# A nanobody against a pyruvate kinase C-terminal domain

The target was a bacterial protein containing a pyruvate kinase C-terminal domain. Its binding site comprised a short stretch of β-strand and the helices and loops around it.

Target sequence: MNRLIMAAESNGGPVIELRRGRSVTAQEAVSRAAVLLARDLGARAIAAHTTRGLTARFIAAGREPIPLLAFTPHSEIRSQLSLTWGCETFVVAETSDTDEMVRQVDHAMIAAGRGKIGDLVVIVAGMPAGRAGNSNTLRVHRLGEPVGQ

Starting nanobody: QVQLVESGGGLVQAGGSLRLSCAASGRTSSLAAMGWFRQAPGKEREFVAAIENSDGSTYYADSVKGRFTISRDNAKNTVYLQMNSLKPEDTAVYYCAAMVFYTDGISNVAFYAYWGQGTQVTVSS

Here is the predicted structure of the unmutated complex.
């Protein structure tokens, strides 16, 4: 008998045991939701803002044909992620501000020709930003729209 | 918005040394890397050296390895290029540049979003 087990709220996110005995972290669940959301919205891409590449690897493992872009402050992670199928990697400045993460994605996609003003992108990031394994924020952003301040 | 101001250019005899400085101001925390490019008359702008913001890793064009050293003073938001054993072919306008992101190599000029005005370095024989 599979059981649903809800974990306590925390920055690490809940752990859910699925019907087939598979445990799912909030990070895994958000990553899968990102793929579904991007498909349903016709998004140009999924952008994973990740310190150590774990979020990007979860999304890539879903074998989704929609482009996956990884954003990391660590150039050594870029080499590791380039081997991930369908995953182009951008090195960006480290930040703990989620609005700045969205601005980084917006700027890089437009400047590198990976999207145009008006395109939608689904952004996956952790809170607090920059912590490994804490992909708990899912955001739909229209390229070219102002972010925060 | 980031502003870059170079200094330290000039005339020097072959074999000599020169140190360029690049002071960055504005939203410098948004930068992934800073570096130097140079442009001789009639040539395209070419990569010289770069330094990563995150861990200070340095990169050099083959033509300057062993002679030039890039360094950063985080407290002053300033990047330096120490140029030793200068040759007449090092004569160029040297530009400080900064990038917010890169996806190719750190030497790809297309991803440098901010540029200084340039400083002339002339190496006489």
């Amino acid at each position: 008998m599979n059981r649903l087990i809800m974990a306590a709220e925390s920055n690490g996110g809940p752990v859910i045991e699925l019907r087939r005995g598979r445990s799912v972290t909030a990070q895994e669940a958000v990553s899968r939701a990102a793929v579904l959301l991007a498909r349903d919205l016709g998004a140009r891409a999924i952008a994973a803002h990740t310190t150590r590449g774990l979020t990007a690897r979860f999304i890539a493992a879903g074998r989704e044909p929609i482009p996956l872009l990884a954003f990391t402050p660590h150039s050594e992670i870029r080499s590791q992620l380039s081997l991930t199928w369908g995953c182009e990697t951008f090195v960006v400045a480290e930040t703990s501000d989620t609005d700045e993460m969205v601005r980084q994605v917006d700027h890089a996609m437009i400047a590198a020709g990976r999207g145009k003003i008006g395109d939608l992108v689904v952004i996956v990031a952790g809170m607090p930003a920059g912590r490994a394994g804490n992909s708990n924020t899912l955001r739909v952003h229209r390229l070219g729209e102002p972010v925060g301040q | 918005q980031v502003q870059l101001v170079e200094s330290g250019g000039g005339l020097v005899q072959a074999g000599g040394s020169l140190r360029l400085s690049c002071a960055a101001s504005g939203r410098t925390s948004s930068l992934a890397a800073m570096g130097w490019f140079r442009q001789a008359p009639g040539k395209e702008r070419e990569f010289v050296a770069a330094i990563e913001n995150s861990d200070g890793s340095t990169y050099y064009a083959d033509s300057v390895k062993g002679r030039f050293t890039i360094s950063r003073d985080n407290a002053k938001n300033t990047v330096y290029l120490q140029m030793n054993s200068l040759k007449p072919e090092d004569t160029a306008v040297y530009y400080c540049a900064a990038m917010v992101f890169y996806t190719d190599g750190i030497s790809n000029v297309a991803f440098y979003a901010y540029w200084g005005q340039g400083t002339q370095v002339t190496v006489s024989s």

Residues are numbered sequentially along each chain, not by an antibody scheme. All structures and binding effects described here were predicted by computation, and none was measured.

In the starting model, the nanobody's CDR3 loop lay against the strand, with Y102 making a backbone hydrogen bond to target V91. Beside it, binder F101 packed against target F90, H107, A108, A111 and A112. In CDR1, R27 formed a salt bridge with target E100, while CDR2 hydrogen-bonded to target P73 and S75. Each step mutated the best design up to that point, called the parent sequence.

## 1. Positions 27, 32 and 102

The first step combined R to S at position 27, A to E at position 32 and Y to K at position 102. Predicted affinity was far lower, and the nanobody could not be placed reliably.

The mutations removed the arginine that paired with target E100 and put charges where the binder had rested against target V92 and V91. Either the lost salt bridge or the cost of burying charge could have been responsible. The starting design remained the parent sequence.

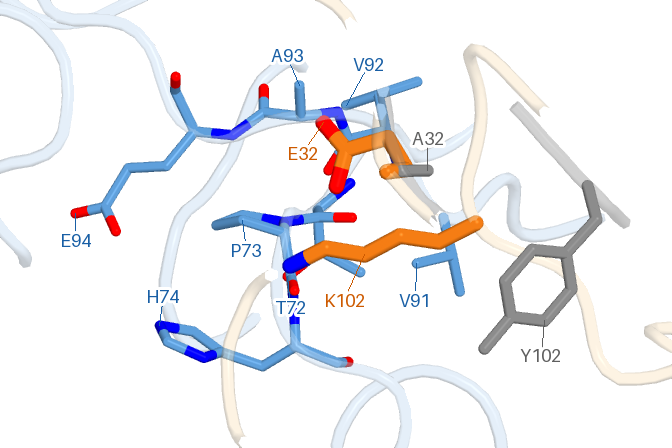
Y to K at position 102 and A to E at position 32, overlaid on the parent's pose, with old side chains gray, new ones orange and target residues, including V91 and V92, blue. Here and below, any dashes link polar atoms that lie close in one sampled model; some don't hold up in repeat predictions, and the text doesn't count them.

## 2. Position 102

The mutation Y to V at position 102 was predicted to boost binding.

Valine kept the backbone hydrogen bond to target V91 but gave up the tyrosine's packing there. Elsewhere, binder E52 gained a salt bridge with target R78, while binder A32, S54 and T103 each lost a contact. These exchanges did not clearly explain the gain, although β-branched valine may have favored the extended backbone needed to pair with a strand. V102 was carried forward.

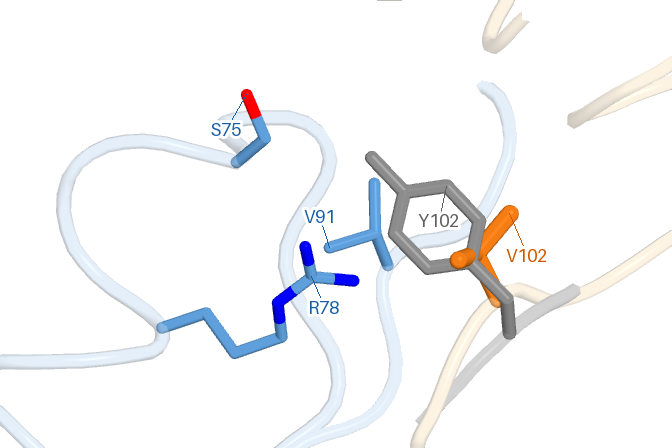
Y to V at position 102, with target S75, R78 and V91.

## 3. Position 31

With L to Y at position 31, the modelled interface deteriorated sharply.

This CDR1 leucine had only grazed target A93, yet the tyrosine variant had no dependable binding pose. So slight a contact did not account for the loss; the larger ring may have disturbed the shape of the loop. Leucine was retained.

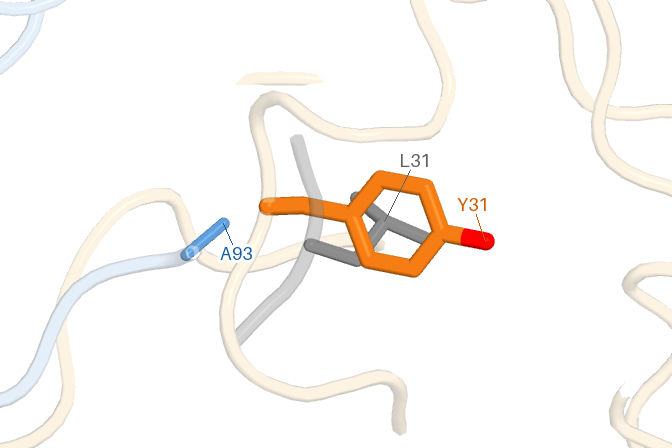
L to Y at position 31, with target A93.

## 4. Position 101

Changing F to Y at position 101 was predicted to destabilize the complex severely.

The phenylalanine had occupied a largely nonpolar pocket between target F90 on the strand and H107, A108 and A111 on a helix. With one added hydroxyl, no convincing pose remained. The pocket probably offered that group neither room nor a hydrogen-bond partner to replace water, and F101 stayed.

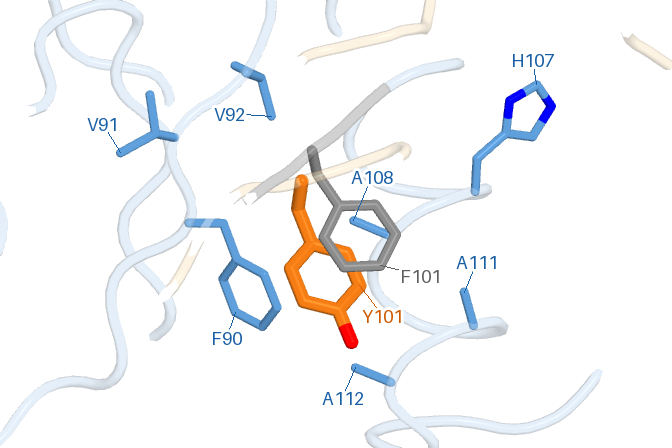
F to Y at position 101, with target residues including F90, H107, A108 and A111.

## 5. Position 29

For S to V at position 29, the predicted effect was negative.

Both residues merely brushed target A93, so the contacts offered no explanation. A small polar residue may simply have suited this part of CDR1 better. The parent sequence was unchanged.

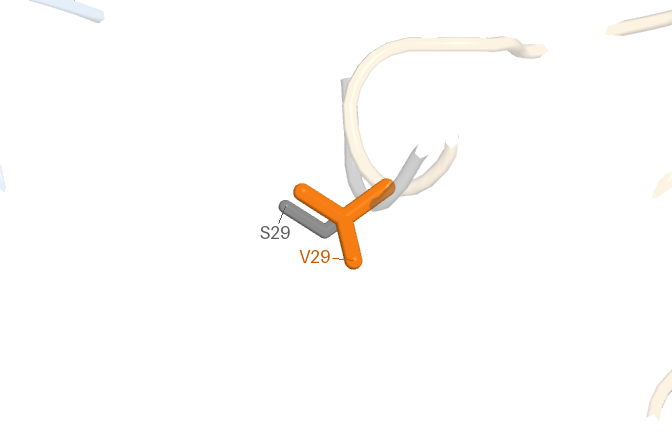
S to V at position 29, with no target residue near enough to be drawn.

## 6. Position 54

In CDR2, S to R at position 54 was predicted to diminish binding.

Serine had hydrogen-bonded to target S75. Arginine instead lay against target P73 and H74, hydrogen-bonded to H74 and formed a salt bridge with E94. Binder A32 regained its contact with target V92, but binder E52 lost its salt bridge to target R78. The new contacts apparently did not repay the lost ones and the cost of ordering a long, flexible side chain. Serine was kept.

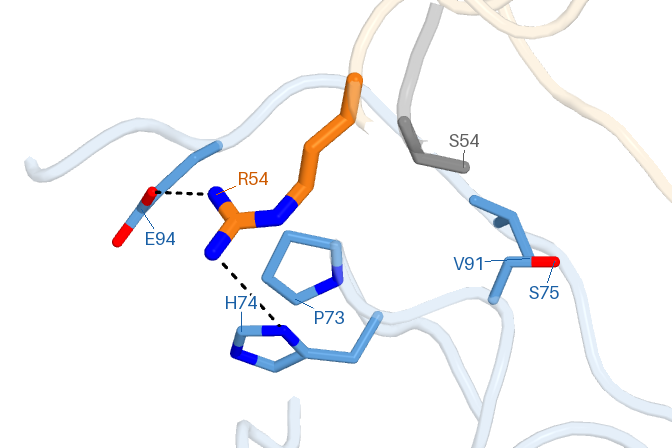
S to R at position 54, with target residues including P73, H74, S75 and E94.

## 7. Position 111

Predicted affinity was higher after the mutation F to Y at position 111.

Both CDR3 rings packed against target A111 and A112, and no new hydrogen bond explained the difference. This position plausibly lay at the rim of the interface, where a hydroxyl could stay in water while the ring covered the alanines. That would distinguish it from position 101, where the same substitution had been costly. Y111 entered the parent sequence.

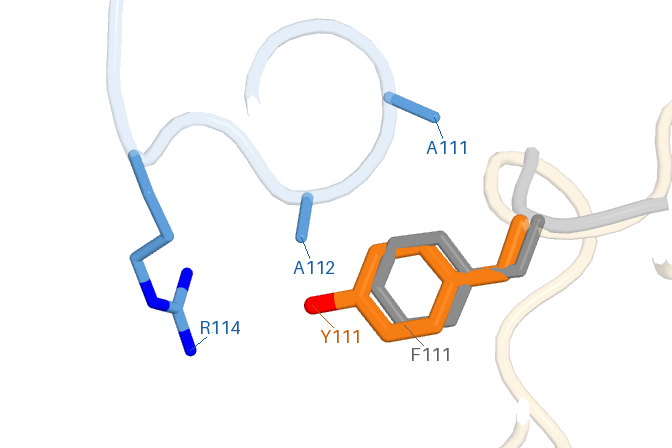
F to Y at position 111, with target A111, A112 and R114.

## 8. Positions 54, 102 and 111

This step joined S to T at position 54, V to A at position 102 and Y to L at position 111. The predicted effect was strongly negative, and no reliable pose emerged.

The old residues had supplied hydrogen bonds to target S75 and V91 and an aromatic cover for target A111 and A112. Alanine may have loosened the strand pairing, leucine lacked a flat ring, and threonine may have crowded CDR2. Their effects could not be separated, and none was kept.

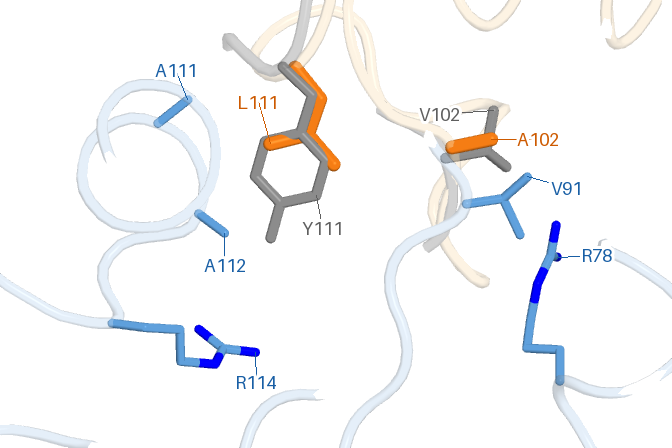
V to A at position 102 and Y to L at position 111, with target residues including V91, A111 and A112.

## 9. Positions 102, 104 and 111

Together, V to Y at position 102, D to E at position 104 and Y to F at position 111 lowered predicted affinity.

Y102 again packed against target V91, but F111 made no persistent contact. Binder D104 had formed a salt bridge with target R78, which the longer glutamate scarcely touched, and binder E52 also lost its bridge to that arginine. Because the step undid two earlier gains as well, the glutamate could not be blamed alone. The parent sequence stood.

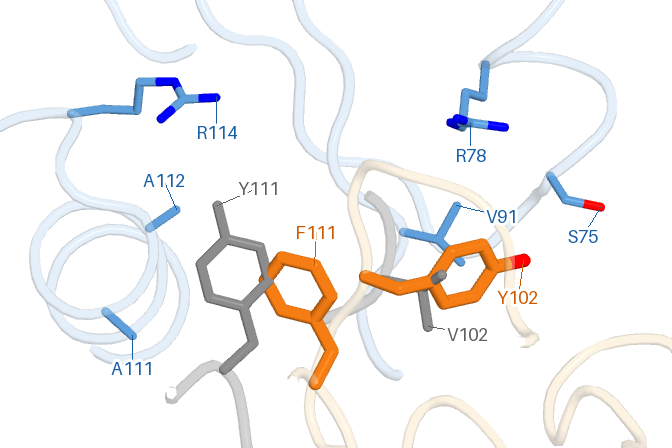
V to Y at position 102 and Y to F at position 111, with target residues including R78, V91, A111 and A112.

## 10. Positions 103, 110 and 113

Three CDR3 mutations, T to F at position 103, A to G at position 110 and A to K at position 113, were jointly predicted to stabilize the complex.

Threonine had contacted target F90 and hydrogen-bonded to the backbone of T89. Phenylalanine lost that bond but spread across target E88, T89, F90, A112 and R114, while its backbone kept a hydrogen bond to R78. Binder K113 packed against target H107, which alanine had hardly reached. Position 110 had no lasting contact before or after.

Broader packing was a likely reason for the gain, since even charged residues offer hydrocarbon surface along their side chains, but no mutation was tested alone. All three were carried forward.

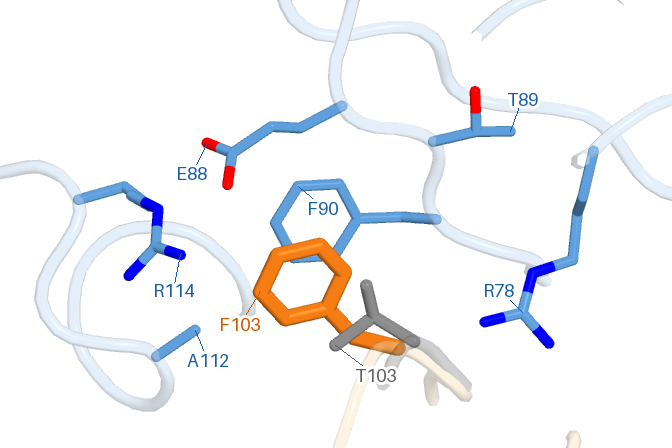
T to F at position 103, with target R78, E88, T89, F90, A112 and R114.

## 11. Positions 32, 100 and 101

The combination of A to V at position 32, V to I at position 100 and F to V at position 101 was predicted to diminish binding greatly.

Binder A32 had sat at the edge of target V91 and V92, binder V100 against target H107, and F101 in its pocket. The variant had no trustworthy pose. Valine could have left that pocket underfilled, while either enlarged residue could have caused crowding. All three were discarded.

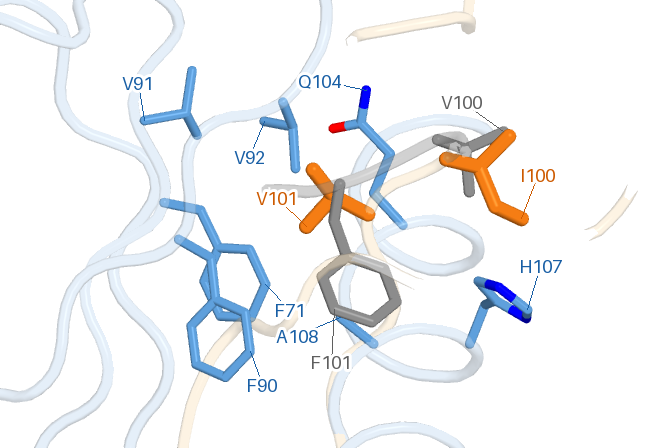
F to V at position 101 and V to I at position 100, overlaid on the parent's pose, with target residues including F90, H107 and A108.

## 12. Position 102

After V to K at position 102, predicted affinity was much lower.

Valine had paired its backbone with target V91, whereas the lysine variant could not be positioned with confidence. Although lysine has the same backbone groups, its charge was probably poorly accommodated near nonpolar V91 and positive R78 on the target. This suggested that lysine had also contributed to the loss in step 1. Valine remained.

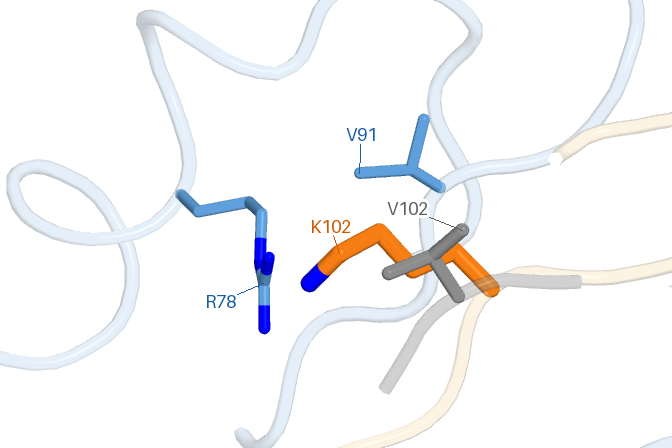
V to K at position 102, overlaid on the parent's pose, with target R78 and V91.

## 13. Positions 54, 111 and 113

This step introduced S to T at position 54, Y to L at position 111 and K to L at position 113. The modelled interface deteriorated badly, leaving no credible pose.

The replaced residues had contacted target S75, the A111 and A112 pair, and H107, respectively. T54 and L111 had also appeared together in step 8, which cast suspicion on them without singling out either. The parent sequence was retained.

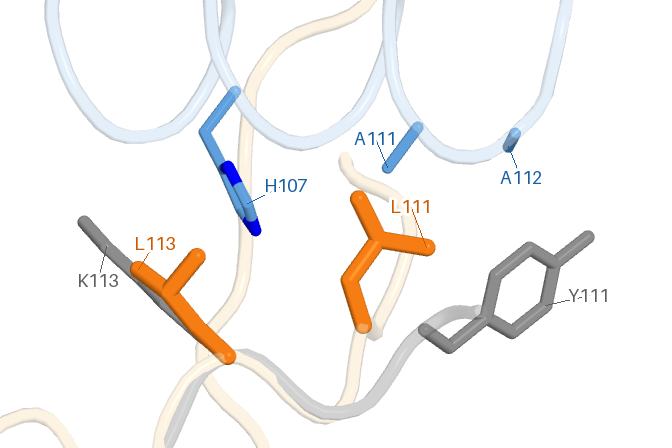
Y to L at position 111 and K to L at position 113, overlaid on the parent's pose, with target H107, A111 and A112.

## 14. Positions 30, 101 and 103

Mutating S to Y at position 30, F to Y at position 101 and F to Q at position 103 had a large negative predicted effect.

Binder S30 had only skimmed target A93 and E100, but both phenylalanines had packed broadly around target F90. No reliable pose survived. Given step 4, Y101 may have been enough to cause this, so little could be concluded about the other two mutations. None was adopted.

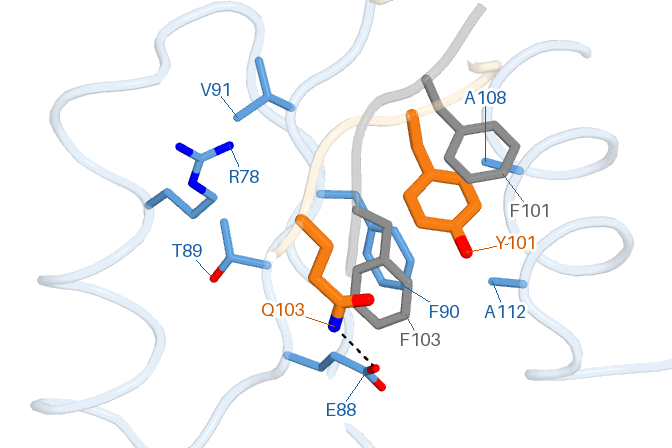
F to Y at position 101 and F to Q at position 103, with target residues including E88, F90, A108 and A112.

## 15. Position 32

On its own, A to V at position 32 was predicted to destabilize the complex greatly.

Alanine had made only glancing contact with target V91 and V92, yet two extra methyl groups left the nanobody without a well-defined pose. Space was probably tight, either against the target or between the binder's own loops. This mutation might therefore have sufficed for the loss in step 11. Alanine was kept.

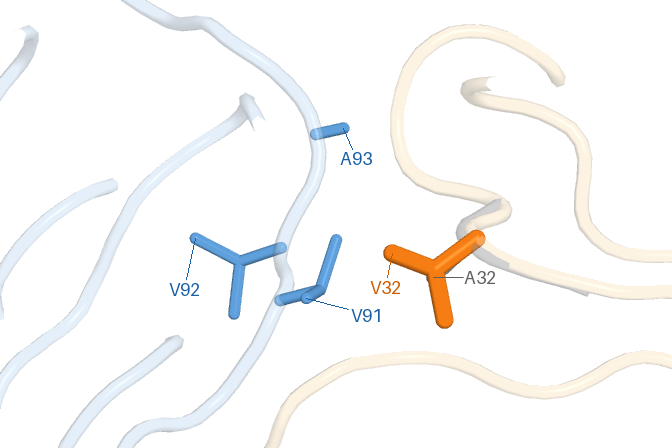
A to V at position 32, overlaid on the parent's pose, with target V91, V92 and A93.

## What the predictions favored

The best design came from step 10. It differed from the start by V102, F103, G110, Y111 and K113, all in CDR3. Its predicted affinity was far higher, and its interface was modelled with confidence.

Final nanobody: QVQLVESGGGLVQAGGSLRLSCAASGRTSSLAAMGWFRQAPGKEREFVAAIENSDGSTYYADSVKGRFTISRDNAKNTVYLQMNSLKPEDTAVYYCAAMVFVFDGISNVGYYKYWGQGTQVTVSS

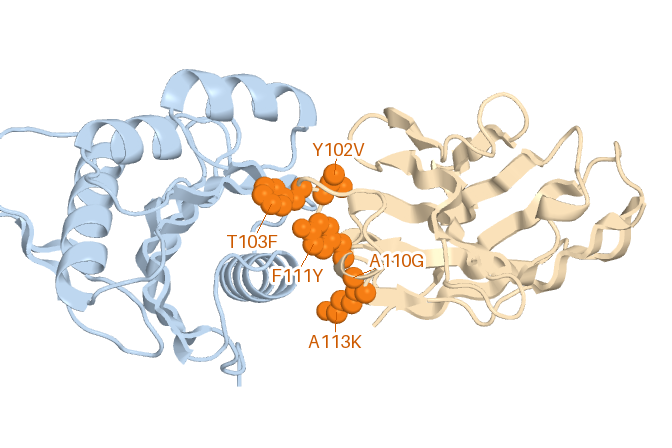
The final complex, with the target pale blue, the binder pale orange and side chains that differ from the start shown as orange spheres.

The predictions favored a CDR3 that paired its backbone with target V91 through position 102, where valine did best, and placed phenylalanines at 101 and 103 around target F90. Along the target helix, tyrosine at binder position 111 was preferred over phenylalanine for covering A111 and A112, and the best design set its V100 and K113 against target H107. Polar contacts completed the interface: binder R27 paired with target E100, and binder S54 and D55 hydrogen-bonded to target S75.

The predictions argued against a hydroxyl on the ring at binder position 101, lysine at 102, arginine at 54, and the bulkier residues tried at 29, 31 and 32. Overall, they favored a close-fitting nonpolar center on the target strand, with CDR1 and CDR2 left as they began.